Substitutions in a minibinder modelled against a Streptomyces bobili protein

The target was a DUF6892 domain-containing protein from Streptomyces bobili.

Target sequence: MADALLGLPVTHSQCATVRELRWHTSSKAIALVWSEWGGECEEFHIHALDGISAALPGLEALHLELTEVTDLTPVTSCDRLRALTLAGGYDDETDLAPLAATRRLTSLALHSKHVEELRPLSGLPLEHLSLDGCHDGNGHDVIDLAPLEHIASLRTLHYRRFARIRGDEHPVRSAFDNARVIDRLATRGVTLTFDW

Starting minibinder, 77 residues: MVEAELTLREDPDGRRRPYFELVVRTSDEEKVYDIVRDIFKEDPEFTVVGISRRGDIYRVIFRDFRNMYRSWRRRRR

Predicted starting complex, target first:
Amino acid sequence: MADALLGLPVTHSQCATVRELRWHTSSKAIALVWSEWGGECEEFHIHALDGISAALPGLEALHLELTEVTDLTPVTSCDRLRALTLAGGYDDETDLAPLAATRRLTSLALHSKHVEELRPLSGLPLEHLSLDGCHDGNGHDVIDLAPLEHIASLRTLHYRRFARIRGDEHPVRSAFDNARVIDRLATRGVTLTFDW
Amino acid sequence: MVEAELTLREDPDGRRRPYFELVVRTSDEEKVYDIVRDIFKEDPEFTVVGISRRGDIYRVIFRDFRNMYRSWRRRRR
């Protein structure tokens, strides 16, 4: 099914057919759609996902690029959601705990996000995970990857830490701990990709 | 018994900045950490941008976002 292009007048019945939504700050079509769904349209910035499951009841994939969304609770009602991309934002923490309720989620991409912990992901049927430039809010950019070992369904991991580790001992040791996690995942058969 | 090699890697297409790759073969991860710490002592502006492991082989990726790459390259004759 072709993904919906949101540059046209949109009715409630047309929203029900939307299976995939991509959003970035430069899209006027997305801004108009958000105004119809109760999003913040005036500044063309998306700060909240309130109402998304009612507006897009058939949503299977959501890709939010260059957004300031930090509250993921609204996606828990997207019963068909199987793919989520969250890219960009500022220093505000994005709490992953609501994702524990997204039982169909098989693909997750987190890019340039402040995320304190990955434990909420351990019960998900994730097959594909991308962690690119995520940080833990301590200024060290070394999120503990150990919870990923509990995701038995995991098939691919893209991991790039673009964090700068200077001479502090703790961040370097945490990076070695993560290297061991990644090695065990590879030994288990997870396909690993890195981009240096 | 620790085999270690530090190699300058250049992108042949010039699309990416050069980086240094430290490859250490050891069963003792603490020796890798010690080597990394010694590199930081010599060049405190060195930045680790990646660490990976496969079996006994560790790869540590360093970049000098300031001048260390240029200074090191010019001395290599």

Every structure and change in binding described here was computed, and none was measured at the bench.

The first mutant, p.Gly55Arg, was predicted to be neutral. It replaced a flexible glycine in a binder loop with a long, positively charged side chain. Neither the starting design nor the mutant could be placed reliably on the target, so there were no trustworthy contacts to compare. The starting sequence remained the working design.

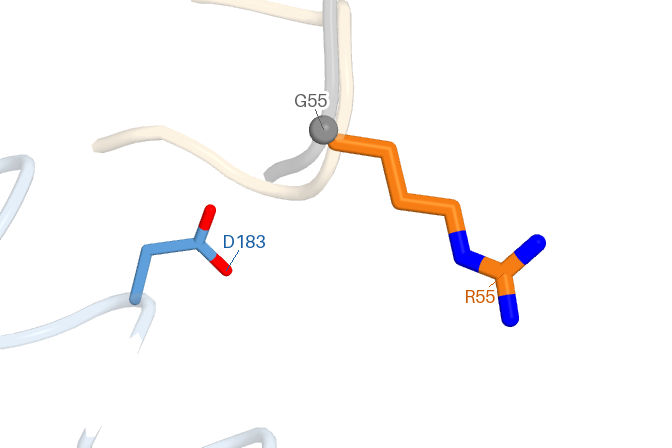
The p.Gly55Arg substitution with target Asp183, showing the old side chain in gray, the new one in orange and the target in blue. These views use one predicted model apiece and draw its polar contacts as dashes; the text counts only contacts that most of the models share.

The double mutant p.Glu30Leu/p.Tyr58Met was disfavored by the calculation. It removed a negative charge from the binder's first helix and an aromatic ring from its fourth strand. The binding mode was still uncertain, and neither substitution could be singled out as the cause.

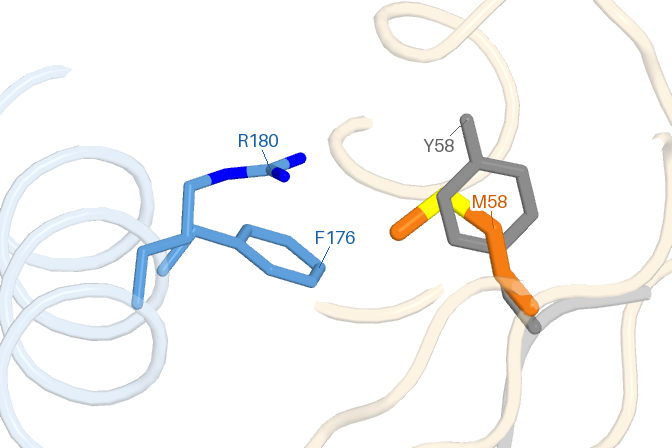
The p.Tyr58Met substitution with target Phe176 and Arg180, the old binder overlaid on the new pose.

Predicted affinity was lower for p.Glu30Trp. Like leucine before it, tryptophan took away the carboxylate at this helical position. That suggested the acid was useful, although without a credible complex no partner could be assigned to it.

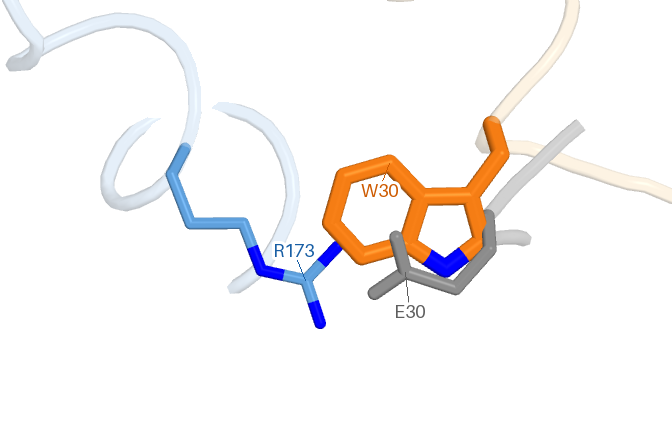
The p.Glu30Trp substitution with target Arg173.

The p.Arg54Val substitution, in the binder's third strand, was expected to reduce affinity. Valine generally suits a strand but has none of arginine's reach or charge. The docking remained too uncertain to show whether those properties mattered.

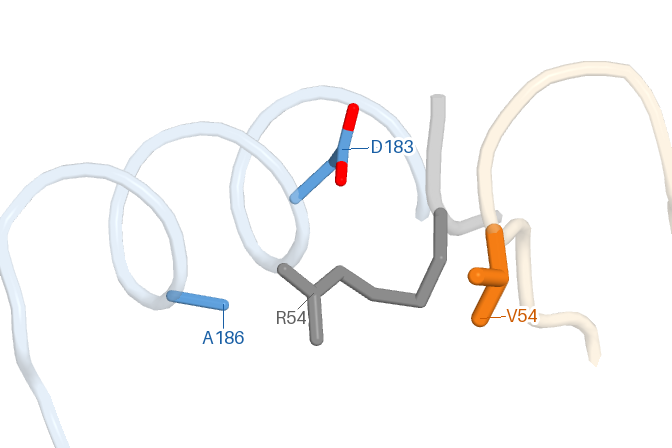
The p.Arg54Val substitution with target Asp183 and Ala186.

With p.Glu29Asp, predicted affinity was essentially unchanged. The substitution kept the negative charge in the first helix while shortening the side chain by a methylene group. The binder again found no dependable position, and glutamate was retained.

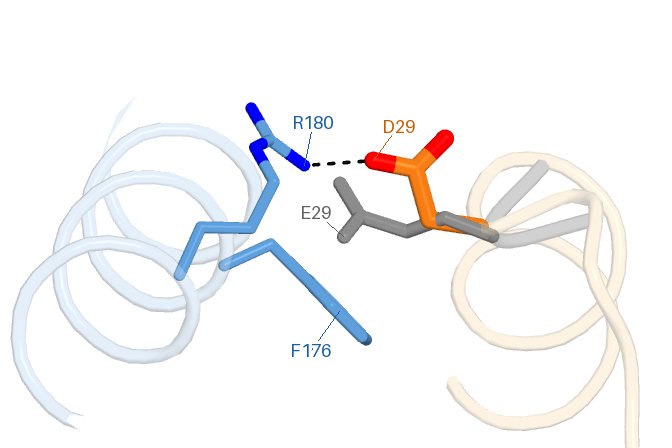
The p.Glu29Asp substitution with target Phe176 and Arg180.

The next mutant, p.Val32Trp, was predicted to be deleterious. An indole needs far more room than valine and may have been hard to accommodate on the first helix, but no reliable interface was available to support that reading.

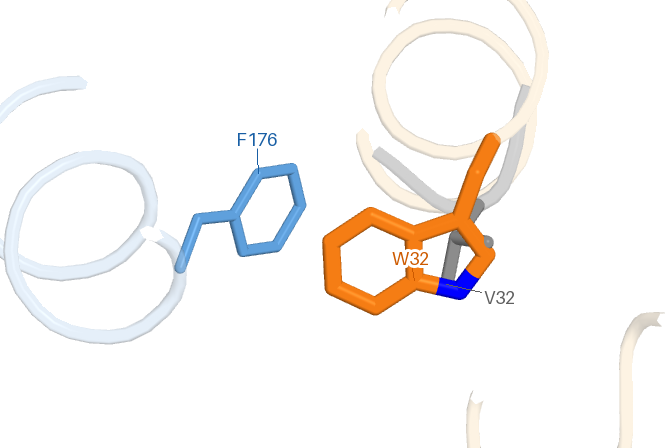
The p.Val32Trp substitution with target Phe176.

The pair p.Thr47Ser/p.Ser52Thr was strongly favored by the calculation and became the working design. Both substitutions lay in the third strand, and with them the binder settled into a well-defined position. Ser47 lay against target Arg164 and hydrogen-bonded to it, while Thr52 rested on target Phe194 and Trp196. Each kept its hydroxyl, one losing a methyl group and the other gaining one. Serine may have fitted more easily beside the arginine, and threonine may have stiffened the strand while offering the aromatic rings more surface. Neither was tried alone, so the gain belonged to the pair.

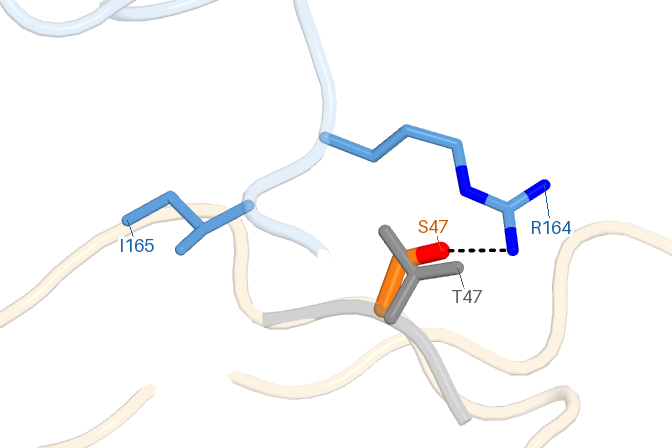
The p.Thr47Ser substitution with target Arg164 and Ile165.

On this new background, p.Tyr33Gln was predicted to be neutral. From the binder's first helix, the tyrosine had covered target Glu169, Val172, Arg173 and Phe176, whereas glutamine reached only Val172 and Phe176. Elsewhere, binder Val36 gained contact with Phe176, and binder Arg37 formed a salt bridge with Glu169 while coming close to the like-charged Arg173. The gains and losses may have cancelled, and tyrosine stayed.

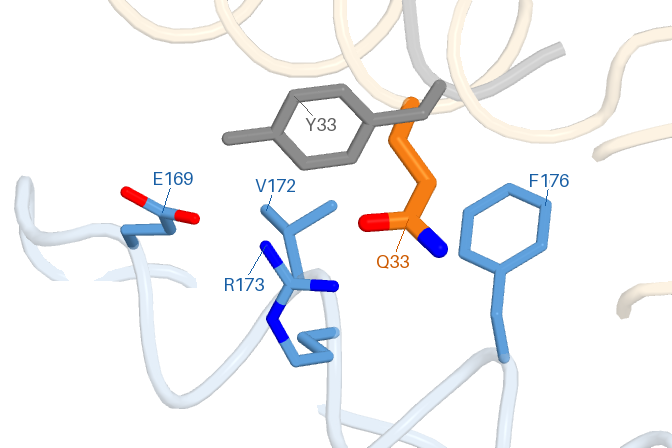
The p.Tyr33Gln substitution with target Glu169, Val172, Arg173 and Phe176.

Predicted affinity fell sharply with p.Arg53Phe. In the third strand, the arginine had run along Ala179, Arg180 and Asp183 of a target helix, forming a salt bridge with the aspartate. Phenylalanine could supply nonpolar surface but no charge, and the mutant lost its defined binding mode. The site apparently called for a flexible, positive side chain.

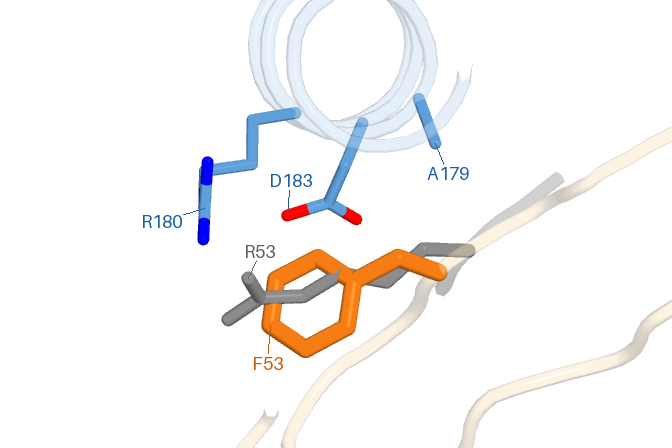
The p.Arg53Phe substitution with target Ala179, Arg180 and Asp183.

The charge reversal p.Glu45Arg made no appreciable difference to predicted affinity. This binder loop residue had only grazed target Arg164, and the new arginine made no persistent contact with the target. Its charge seemed to matter little at the rim of the interface, and the substitution was not kept.

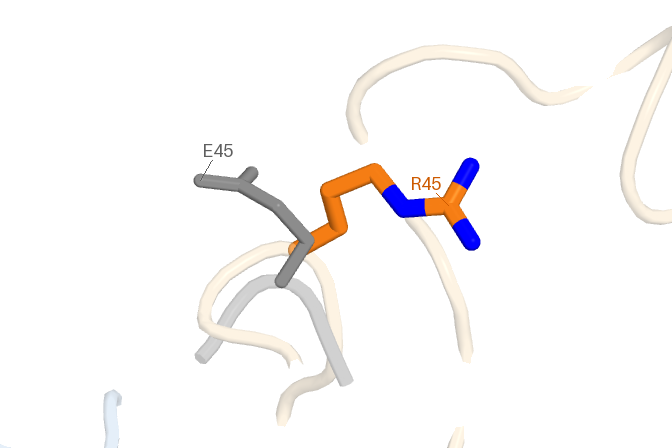
The p.Glu45Arg substitution, with no target residue near enough to draw.

The double mutant p.Glu29Lys/p.Arg63Gly was predicted to be severely deleterious. Binder Glu29 had leaned on target Phe176 and formed a salt bridge with Arg180, while binder Arg63, in the fourth strand, had hydrogen-bonded to the backbone of target Trp196. Lysine would bring a like charge toward Arg180, and glycine would remove the hydrogen-bonding side chain and could loosen the strand. Either or both might explain why the complex was no longer placed with confidence.

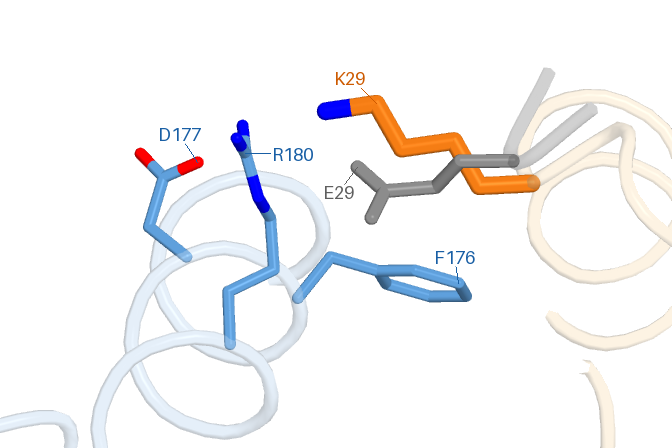
The p.Glu29Lys substitution with target Phe176, Asp177 and Arg180.

When p.Arg54Val was tried again, now in the docked working design, it was expected to reduce affinity greatly. Here the arginine formed a salt bridge with target Asp183, hydrogen-bonded to that residue's backbone and to Thr187, and lay over Ala186. A short, nonpolar valine could not reproduce the polar interactions, which probably explained why the binder's position became uncertain again.

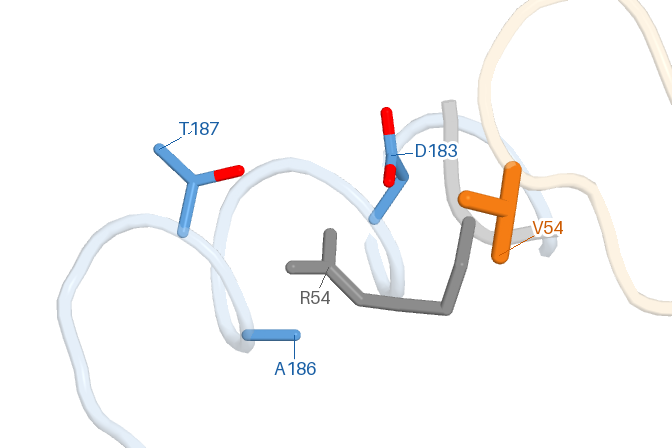
The p.Arg54Val substitution with target Asp183, Ala186 and Thr187.

The p.Phe40Leu substitution was predicted to be beneficial and was carried into the working design. From the first helix, phenylalanine had contacted Arg166 and Gly167 in a target loop, while leucine contacted only Gly167. The contacts alone did not account for the gain. Possibly the smaller, more adaptable side chain sat more comfortably against the backbone exposed at the glycine.

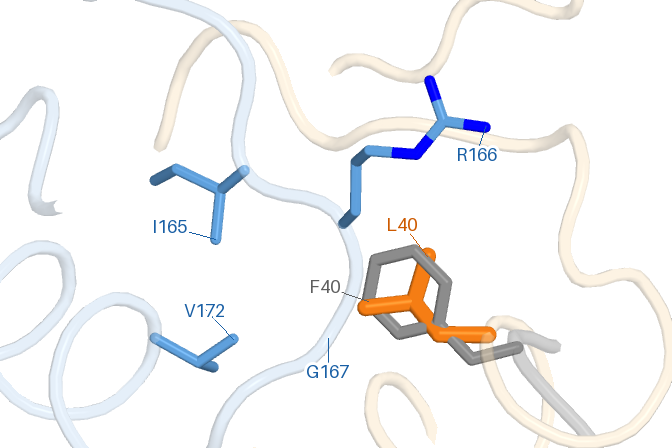
The p.Phe40Leu substitution with target Ile165, Arg166, Gly167 and Val172.

The calculation was indifferent to p.Phe46Val, in the third strand. Both side chains only brushed target Ile165 and Arg166, so the ring evidently contributed little to the modelled interface. The working design kept its phenylalanine.

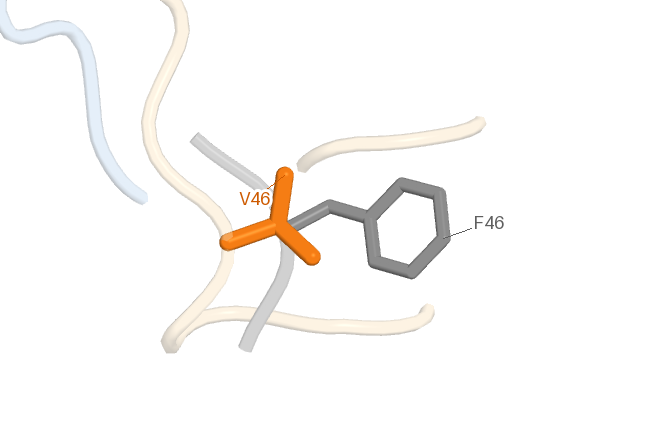
The p.Phe46Val substitution, with no target residue within drawing range.

Predicted affinity was higher with p.Arg53Lys, which joined the working design. In this background, arginine had contacted target Ala179 and Asp183. Lysine preserved those contacts, including the salt bridge to Asp183, and also lay against Arg180. Together with the phenylalanine result, this suggested that the positive charge was important and that a slimmer side chain delivered it with a better fit along the target helix.

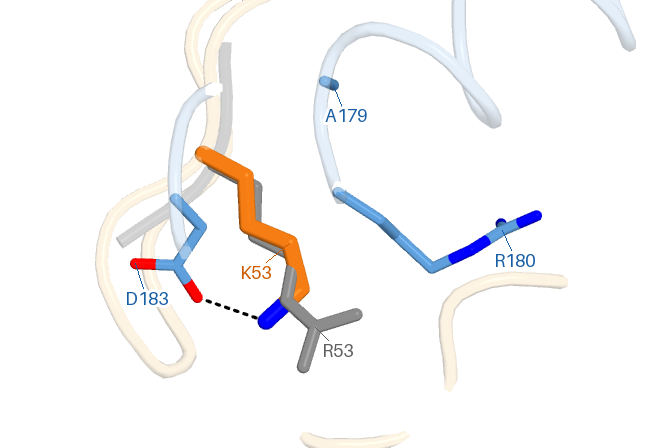
The p.Arg53Lys substitution with target Ala179, Arg180 and Asp183.

The same exchange near the binder's C-terminus, p.Arg76Lys, was predicted to be neutral and was not adopted. Neither residue made lasting contact with the target from this loop, so the difference in shape presumably had nothing to act on.

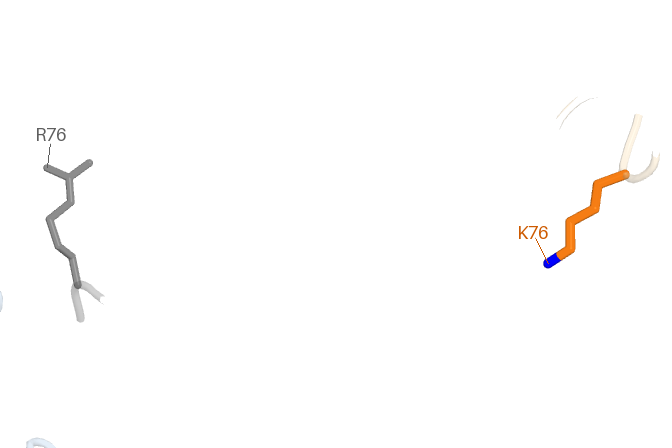
The p.Arg76Lys substitution with the old binder overlaid on the new pose and no target residue close enough to show.

The p.Val36Ile mutant was disfavored by the calculation. Valine, in the first helix, had made only glancing contact with target Val172 and Phe176. Isoleucine pressed more firmly on Phe176, but binder Leu40, a turn further along, lost its contact with target Gly167. The extra methylene may have nudged the helix away from the target loop, and valine was retained.

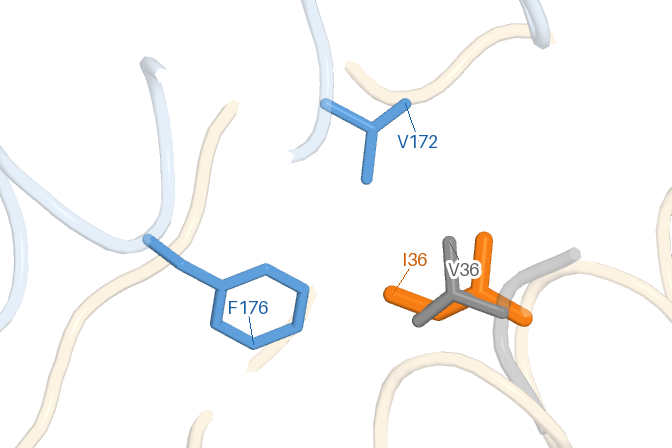
The p.Val36Ile substitution with target Val172 and Phe176.

For p.Ile51Ser/p.Tyr58Phe, predicted affinity was much lower. Binder Ile51, in the third strand, had covered a hydrophobic patch formed by target Ala175, Phe176 and Ala179, and Tyr58, in the fourth, had also met Phe176. The mutant had no reliable binding mode. Putting a small polar serine on that patch seemed the likelier cause, since phenylalanine kept the ring at position 58, but the loss of the tyrosine hydroxyl was not tested separately.

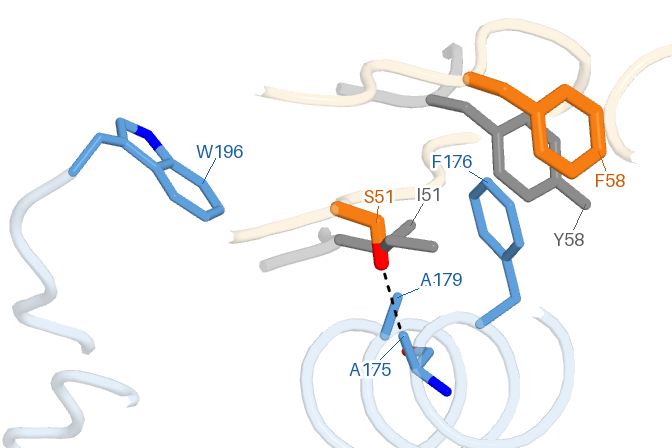
The p.Ile51Ser/p.Tyr58Phe substitutions with target Ala175, Phe176, Ala179 and Trp196.

The best design overall was therefore p.Phe40Leu/p.Thr47Ser/p.Ser52Thr/p.Arg53Lys. Its predicted affinity was far higher than that of the starting sequence, and its interface was modelled with confidence.

Final sequence: MVEAELTLREDPDGRRRPYFELVVRTSDEEKVYDIVRDILKEDPEFSVVGITKRGDIYRVIFRDFRNMYRSWRRRRR

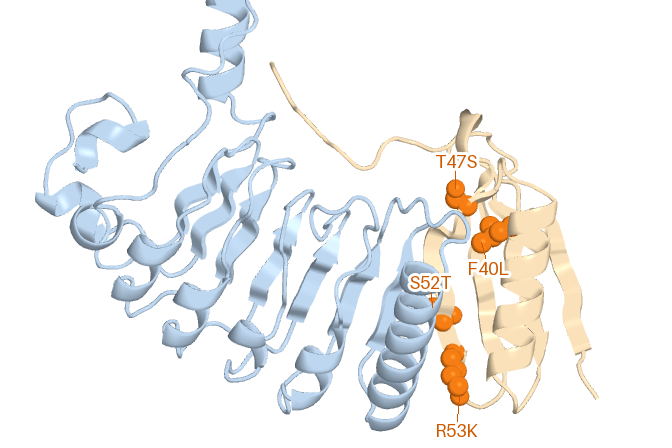
The final complex, with the target in pale blue, the binder in pale orange and the side chains that differ from the start as orange spheres.

Taken together, the predictions favored a binder that covered the target's Phe176 and Trp196 with nonpolar surface. Binder Val32, Tyr33, Ile51 and Tyr58 gathered around Phe176, while Tyr19, Val49, Thr52 and Ile61 met Trp196, whose backbone accepted a hydrogen bond from Arg63. Along the target loop from Arg164 to Gly167, binder Val48 paired backbone to backbone with Ile165, the backbone of Pro44 hydrogen-bonded to Arg166, and Ser47 and Phe65 lay against Arg164. Moderate size was preferred near this loop, with leucine at binder position 40 and valine at 36, and serine at 47 was favored in combination with threonine at 52.

The calculations also favored matching the charges along the target helix. Target Asp183 was best served by long, positive side chains, Lys53 and Arg54, while binder Glu29 and Glu30 paired with target Arg180 and Arg173, respectively. The changes to avoid, by these predictions, were hydrophobic residues at binder positions 30, 53 and 54 and added bulk at 32 or 36. Lysine at 29 with glycine at 63, and serine at 51 with phenylalanine at 58, were disfavored as pairs. The substitutions tried at the peripheral positions 45, 46 and 76 left predicted affinity about where it was.